# Redesigning an antibody Fv against an EVE domain protein

The target is an EVE domain-containing protein from Candidatus Marsarchaeota group 2.

Target sequence: MDLASSWLILGNRRNWELALRLNVWGFTSKQIALWRDIREGDIIFFYVAKPVKGVVDYGKVEAKFENYEPLWNDEKAANRVIWPLKVRFTVIHLLPNERWETEAFKEIRTYPPTHRRLTEEERL

Starting Fv, with its heavy (H:) and light (L:) chains each numbered sequentially: VH: QVHLVQSGSELKKPGASVKVSCKASGYPISFYVIKWVRQAPGQGLEWMGWIALVLDKPAYAQGFTGRFVFSLDTSVDTAFLEISSLKTEDTGIYYCATEGRPFLFNFKRAFFVIRVWGRGTLVTVSS VL: QSVLTQPPSASGTPGQSVNISCSGSSSNLGSNYFYWYQQLPGTAPKLLIYRNKKRPSGVPDRFSGSKSDTSASLAISGLRSEDEADYYCATMDSSLYGVLFGGGTKLTVL

Every structure and outcome here comes from a computational model's assessment of predicted interfaces, and none is measured.

## Variant 1

Problem: How does the starting design respond to H:L53Q/H:F105S/L:Y97E, in CDR-H2, CDR-H3 and CDR-L3?

Solution: It becomes far less likely to bind, by the model. Originally H:Leu53 rests against His93 (residues without a prefix are the target's), H:Phe105 against Phe105 and Ile108, and L:Tyr97 against Met1. The variant cannot be placed reliably. Losing this much nonpolar surface is a plausible cause, though no single change can be blamed. The start remains the incumbent, the best design so far.

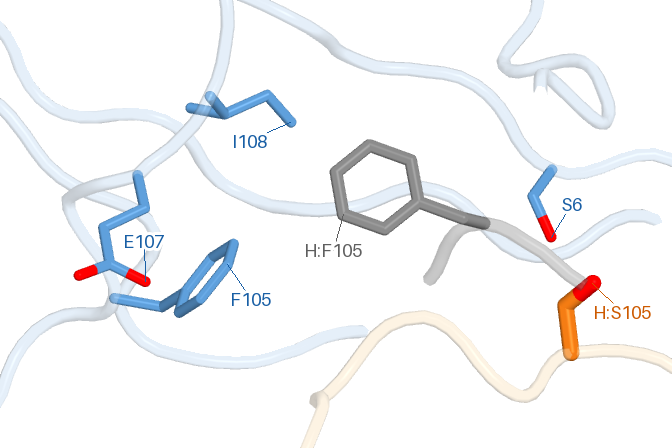
H:F105S is overlaid on the starting pose near target Phe105 and Ile108, with the old side chain gray, the new one orange and target residues blue. These views use one predicted model apiece and draw its polar contacts as dashes; the text follows the consensus of the predictions, so the two can differ.

## Variant 2

Problem: What follows from H:S30H/H:V54P/L:Y33K, in CDR-H1, CDR-H2 and CDR-L1?

Solution: The predicted effect is positive, and this becomes the incumbent. H:His30 keeps serine's hydrogen bond to Asp57, backbone hydrogen bond with Tyr58 and contact with His93, while adding packing against Asp57 and Tyr58. H:Pro54 covers Ile43 and Tyr58 as valine did. L:Lys33 reaches Leu124, where tyrosine had no lasting contact. Nearby, H:Tyr27 gains a hydrogen bond to Glu107, and H:Pro28 leaves Leu95 and Glu103. Fuller packing may explain the gain, but the changes share the credit.

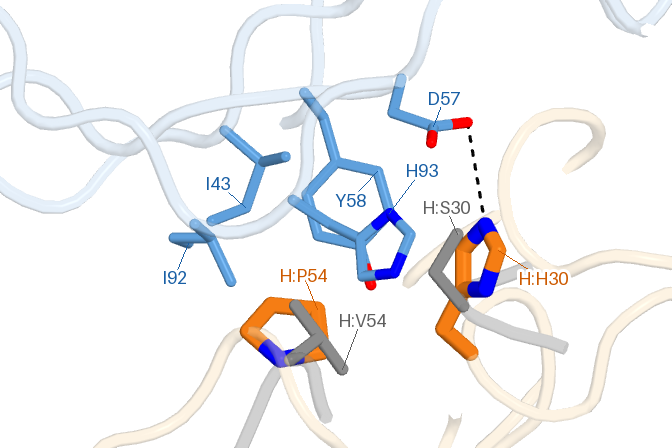
H:S30H and H:V54P are shown with target Ile43, Asp57, Tyr58 and His93.

## Variant 3

Problem: H:H30S/H:L104Q restores the serine and puts an amide in CDR-H3. How does it fare?

Solution: The pair is computed to be strongly unfavorable, so the incumbent stays. H:Leu104 normally sits among Phe45, Phe105 and Ile108, a hydrophobic group that would offer glutamine's amide little compensation for shedding water. No dependable complex emerges, and this cost cannot be separated from that of removing the histidine.

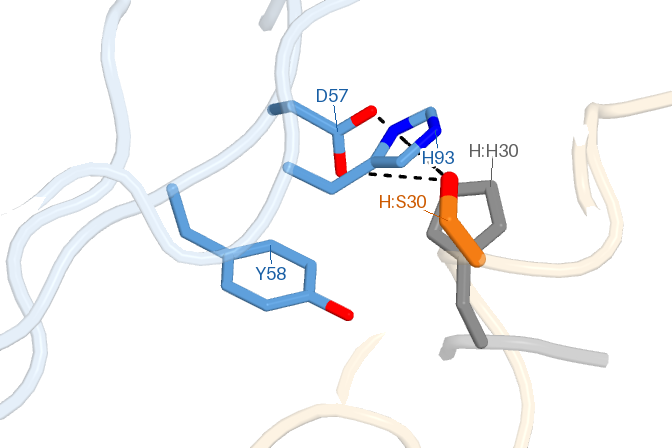
H:H30S appears beside target Asp57, Tyr58 and His93.

## Variant 4

Problem: What if the histidine stays and the changes are H:P54I/H:L104Q?

Solution: Binding is again much less likely, by the model, and neither change is kept. The variant has no trustworthy placement to show whether isoleucine could replace proline against Ile43 and Tyr58. Sharing H:L104Q with the previous variant makes glutamine the natural suspect.

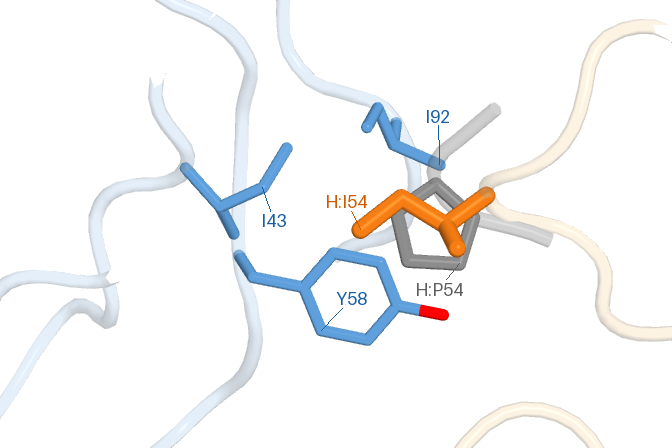
H:P54I is drawn with target Ile43, Tyr58 and Ile92.

## Variant 5

Problem: With H:Leu104 in place, what does H:H30S/H:P54I/L:M92Y do?

Solution: The predicted effect is negative, and the incumbent holds. H:Ser30 retains the hydrogen bonds but gives up packing against Asp57 and Tyr58. H:Ile54 touches Ile43 but not Tyr58, which H:Phe31 also leaves. In CDR-L3, neither residue at L:92 steadily meets the target. Thinner coverage of Tyr58 may explain the decline. That a complex still forms in the model further implicates H:L104Q in variants 3 and 4.

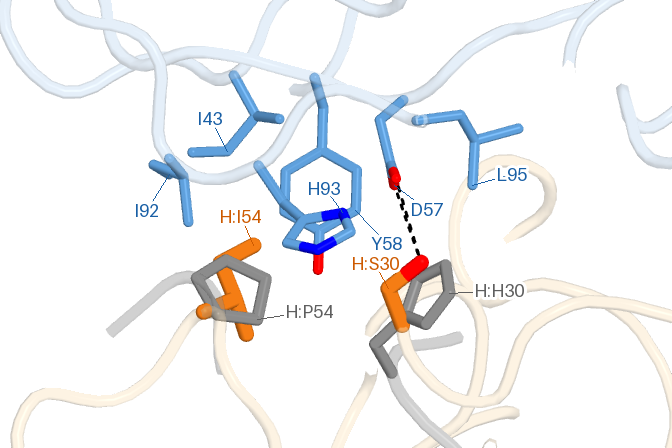
H:H30S and H:P54I are shown among target Ile43, Asp57, Tyr58 and His93.

## Variant 6

Problem: H:D56Q/H:V113Y removes a CDR-H2 charge and enlarges a CDR-H3 side chain. What happens?

Solution: The variant is about as likely to bind as the incumbent, by the model, and is not adopted. The salt bridge from H:Asp56 to Lys60 dwindles to a glancing contact. H:Tyr113 loses valine's faint touch on Leu124, while H:Asn106 picks up Thr119. The salt bridge seems dispensable, perhaps because water serves those charges nearly as well.

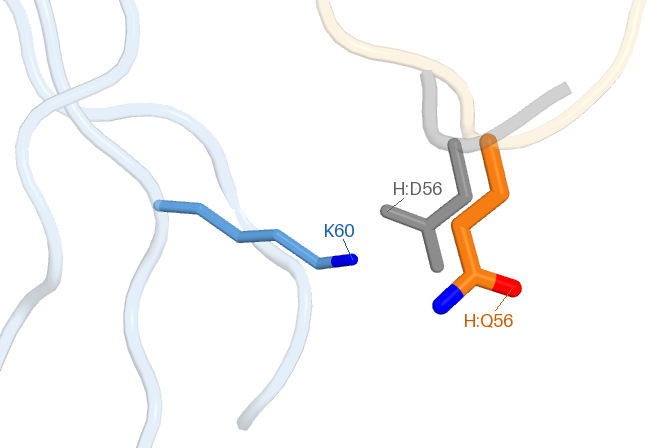
H:D56Q is shown next to target Lys60.

## Variant 7

Problem: How do the smaller residues of H:L53P/H:N106S compare with the incumbent's?

Solution: They are computed to be unfavorable and are dropped. H:Leu53 lies against Ile92 and His93, whereas proline only grazes Tyr58. H:Asn106 leans on Glu120, whereas serine finds no consistent partner. Both replacements appear too short for the old contacts, and proline may also constrain the loop.

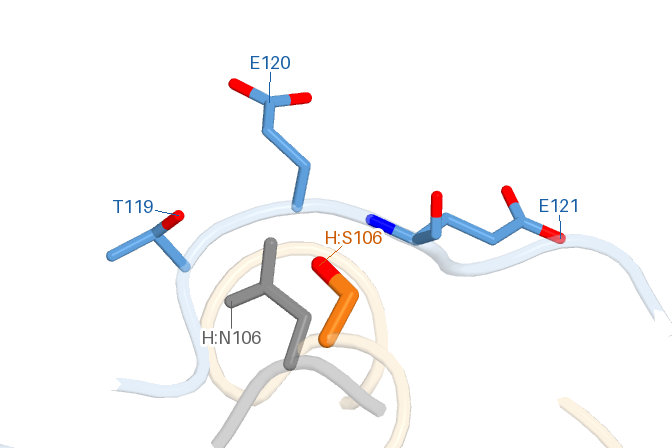
H:N106S appears with target Thr119, Glu120 and Glu121.

## Variant 8

Problem: What is the effect of H:H30S/H:L53A/H:N106D, a change in each heavy-chain CDR?

Solution: The predicted effect is strongly negative, leaving the incumbent in place. With no credible bound arrangement, the explanation must be inferred from the old contacts. Serine and alanine would both withdraw surface from around His93, and aspartate would put a negative charge beside Glu120.

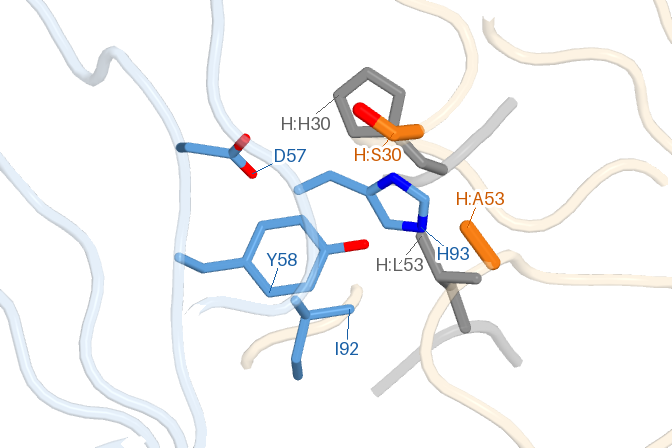
H:H30S and H:L53A are drawn with target Asp57, Tyr58, Ile92 and His93.

## Variant 9

Problem: Within CDR-H3, H:F107Y/H:K108I adds a hydroxyl and removes a charge. How does the model respond?

Solution: It finds binding far less likely, and the incumbent stands. Beforehand, H:Phe107 only brushes Ala4 and Ser6, and H:Lys108 lies along Leu3. Afterward, the Fv has no well-defined position on the target. These modest contacts do not explain so large a loss.

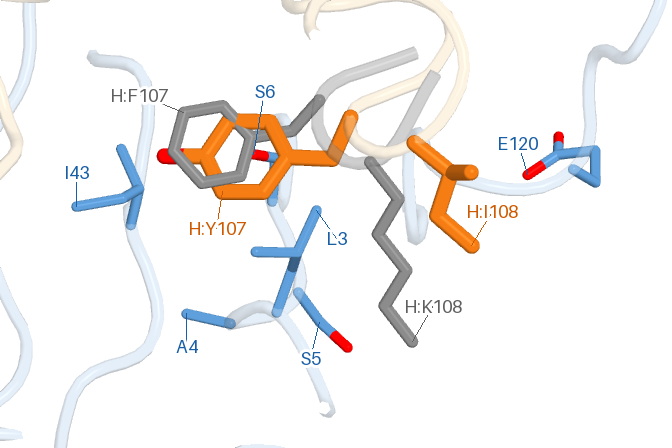
H:F107Y and H:K108I are shown near target Leu3, Ala4, Ser6 and Ile43.

## Variant 10

Problem: What about H:K108Y/L:R51H, which puts rings in place of two basic side chains?

Solution: This is computed to be unfavorable and is not carried forward. H:Tyr108 meets Glu120 instead of Leu3. In CDR-L2, L:Arg51 forms a salt bridge with Glu122 and touches Leu124, but the shorter, mostly neutral histidine does neither. A new hydrogen bond from L:Tyr50 to the Leu124 backbone apparently cannot compensate. Long cationic side chains may suit this acidic stretch.

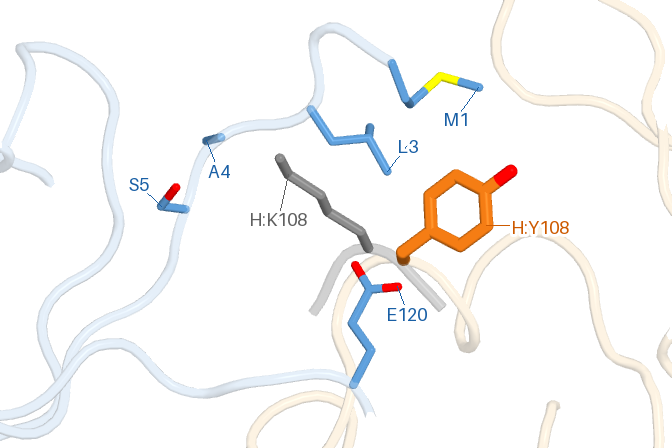
H:K108Y is pictured with target Met1, Leu3 and Glu120.

## Variant 11

Problem: Where does H:Y27R/H:L55W, in CDR-H1 and CDR-H2, leave the design?

Solution: It is more likely to bind, by the model, and becomes the incumbent. H:Arg27 stays against Phe105 and replaces tyrosine's hydrogen bond to Glu107 with a salt bridge. H:Trp55 skims Lys60, where leucine had no regular contact. H:Leu104 trades Ile108 for Leu118 and gains a backbone hydrogen bond with Ser6, while the H:Asp56 salt bridge disappears. Charge pairing with Glu107 is a reasonable explanation, although tryptophan's part is not isolated.

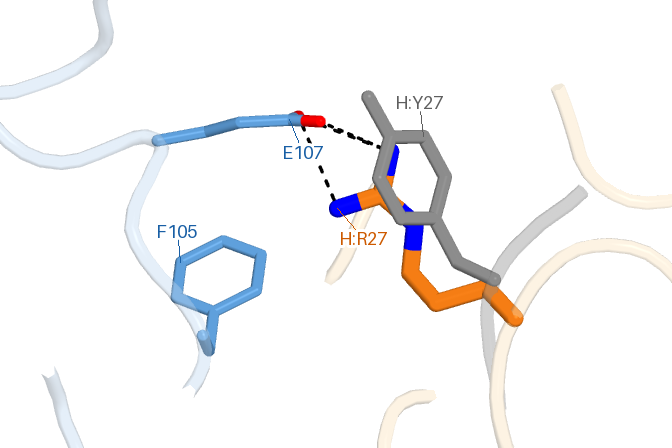
H:Y27R appears beside target Phe105 and Glu107.

## Variant 12

Problem: On this new incumbent, what does H:H30S/H:L104Q do?

Solution: The predicted effect is again large and negative, and the pair is discarded. H:Leu104 now nestles against Phe45, Phe105 and Leu118, still a nonpolar setting, and H:His30 still covers Asp57, Tyr58 and His93. No reliable complex is predicted, probably for the same reasons as in variant 3.

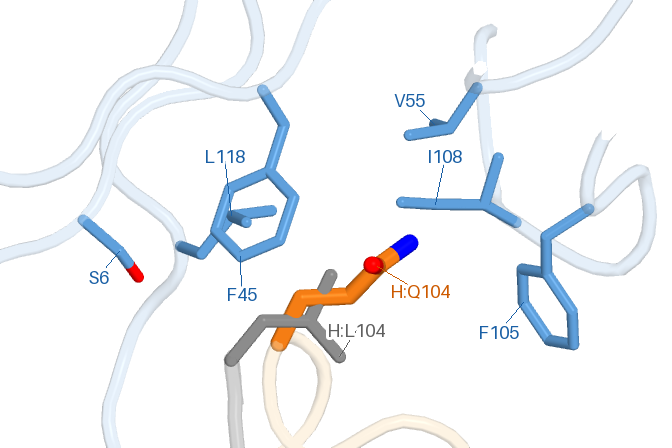
H:L104Q is shown among target Ser6, Phe45, Phe105 and Leu118.

## Variant 13

Problem: How does H:L104M/L:Y97H, in CDR-H3 and CDR-L3, compare?

Solution: It is computed to be favorable, and both changes enter the incumbent. H:Met104 preserves the backbone hydrogen bond with Ser6 and the contacts with Phe45, Phe105 and Leu118. L:His97 gives up tyrosine's contacts with Met1 and Leu3. Elsewhere, H:Trp55 gains Ile43 and H:Phe107 gains Thr119, while H:Phe105 loses packing against target Phe105 and Glu120. Flexible, nonpolar methionine may let the loop settle better, but the contacts do not establish which change helps.

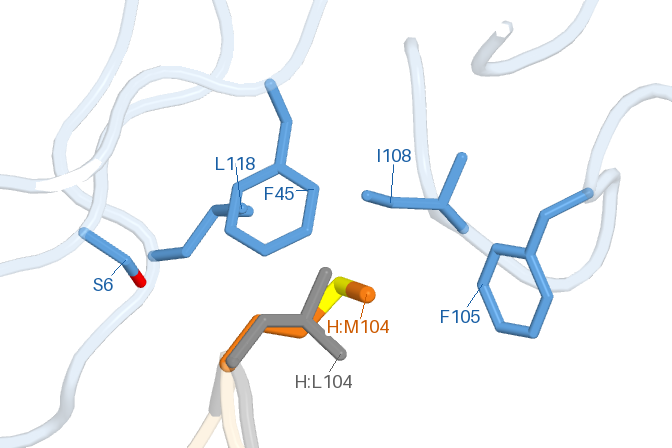
H:L104M is drawn with target Ser6, Phe45, Phe105 and Leu118.

## Variant 14

Problem: What comes of changing two CDR-H2 neighbors with H:L53V/H:P54R?

Solution: The model makes binding much less likely, and the incumbent remains. H:Leu53 had covered Ile92 and His93, while H:Pro54 lay against Ile43 and Tyr58 with a backbone hydrogen bond to Lys60. The variant has no convincing placement. Valine may lack the reach, and a long, charged arginine may fit poorly where compact proline sat.

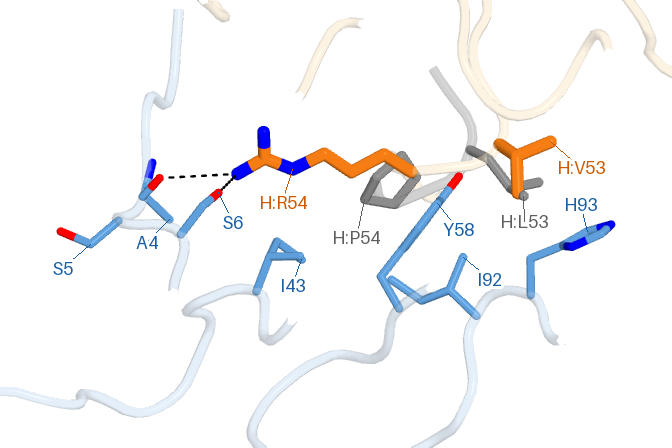
H:L53V and H:P54R are shown with target Ile43, Tyr58, Ile92 and His93.

## The final design and what the target wants

The best design is variant 13, which carries H:Y27R/H:S30H/H:V54P/H:L55W/H:L104M/L:Y33K/L:Y97H. By the model, it is far more likely to bind than the start, and its interface is predicted with confidence.

Final sequence: VH: QVHLVQSGSELKKPGASVKVSCKASGRPIHFYVIKWVRQAPGQGLEWMGWIALPWDKPAYAQGFTGRFVFSLDTSVDTAFLEISSLKTEDTGIYYCATEGRPFMFNFKRAFFVIRVWGRGTLVTVSS VL: QSVLTQPPSASGTPGQSVNISCSGSSSNLGSNKFYWYQQLPGTAPKLLIYRNKKRPSGVPDRFSGSKSDTSASLAISGLRSEDEADYYCATMDSSLHGVLFGGGTKLTVL

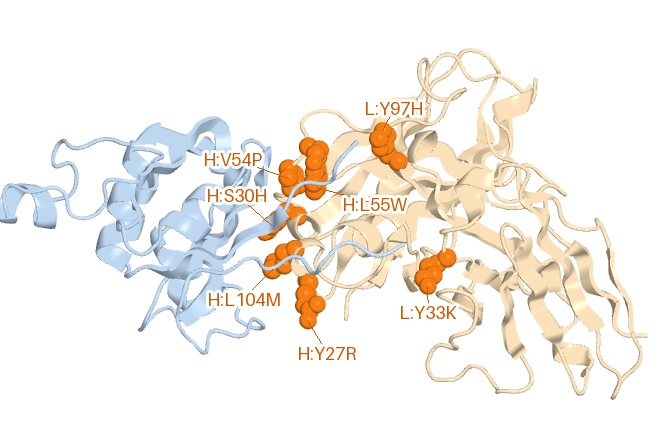
The whole final complex shows the target in pale blue and the binder in pale orange, with side chains that differ from the start as orange spheres.

The predictions favor a hydrophobic CDR-H3 core. H:Phe103 covers Phe45 and Tyr58, methionine or leucine at H:104 meets Phe45, Phe105 and Leu118, and H:Phe105 touches Ile108. In the final complex, H:Phe107 spreads across Leu3 through Ser6, Ile43 and Thr119, with H:Lys108 against Leu3 and Glu122.

On the target's strands, they favor histidine at H:30 for hydrogen bonding and packing around Asp57 and Tyr58, leucine's reach at H:53 toward Ile92 and His93, and compact proline at H:54, joined at Ile43 by H:Trp55. Near acidic loops they favor positive residues, with H:Arg27 opposite Glu107 and L:Arg51 retained.

The predictions argue against polar replacements at H:104 and H:105, smaller residues at H:30 and H:53, arginine at H:54, and the substitutions tried at H:106 through H:108. The H:Asp56 salt bridge and the L:Tyr97 contacts appear expendable. Because every variant combines changes, each of these single-position preferences remains an inference.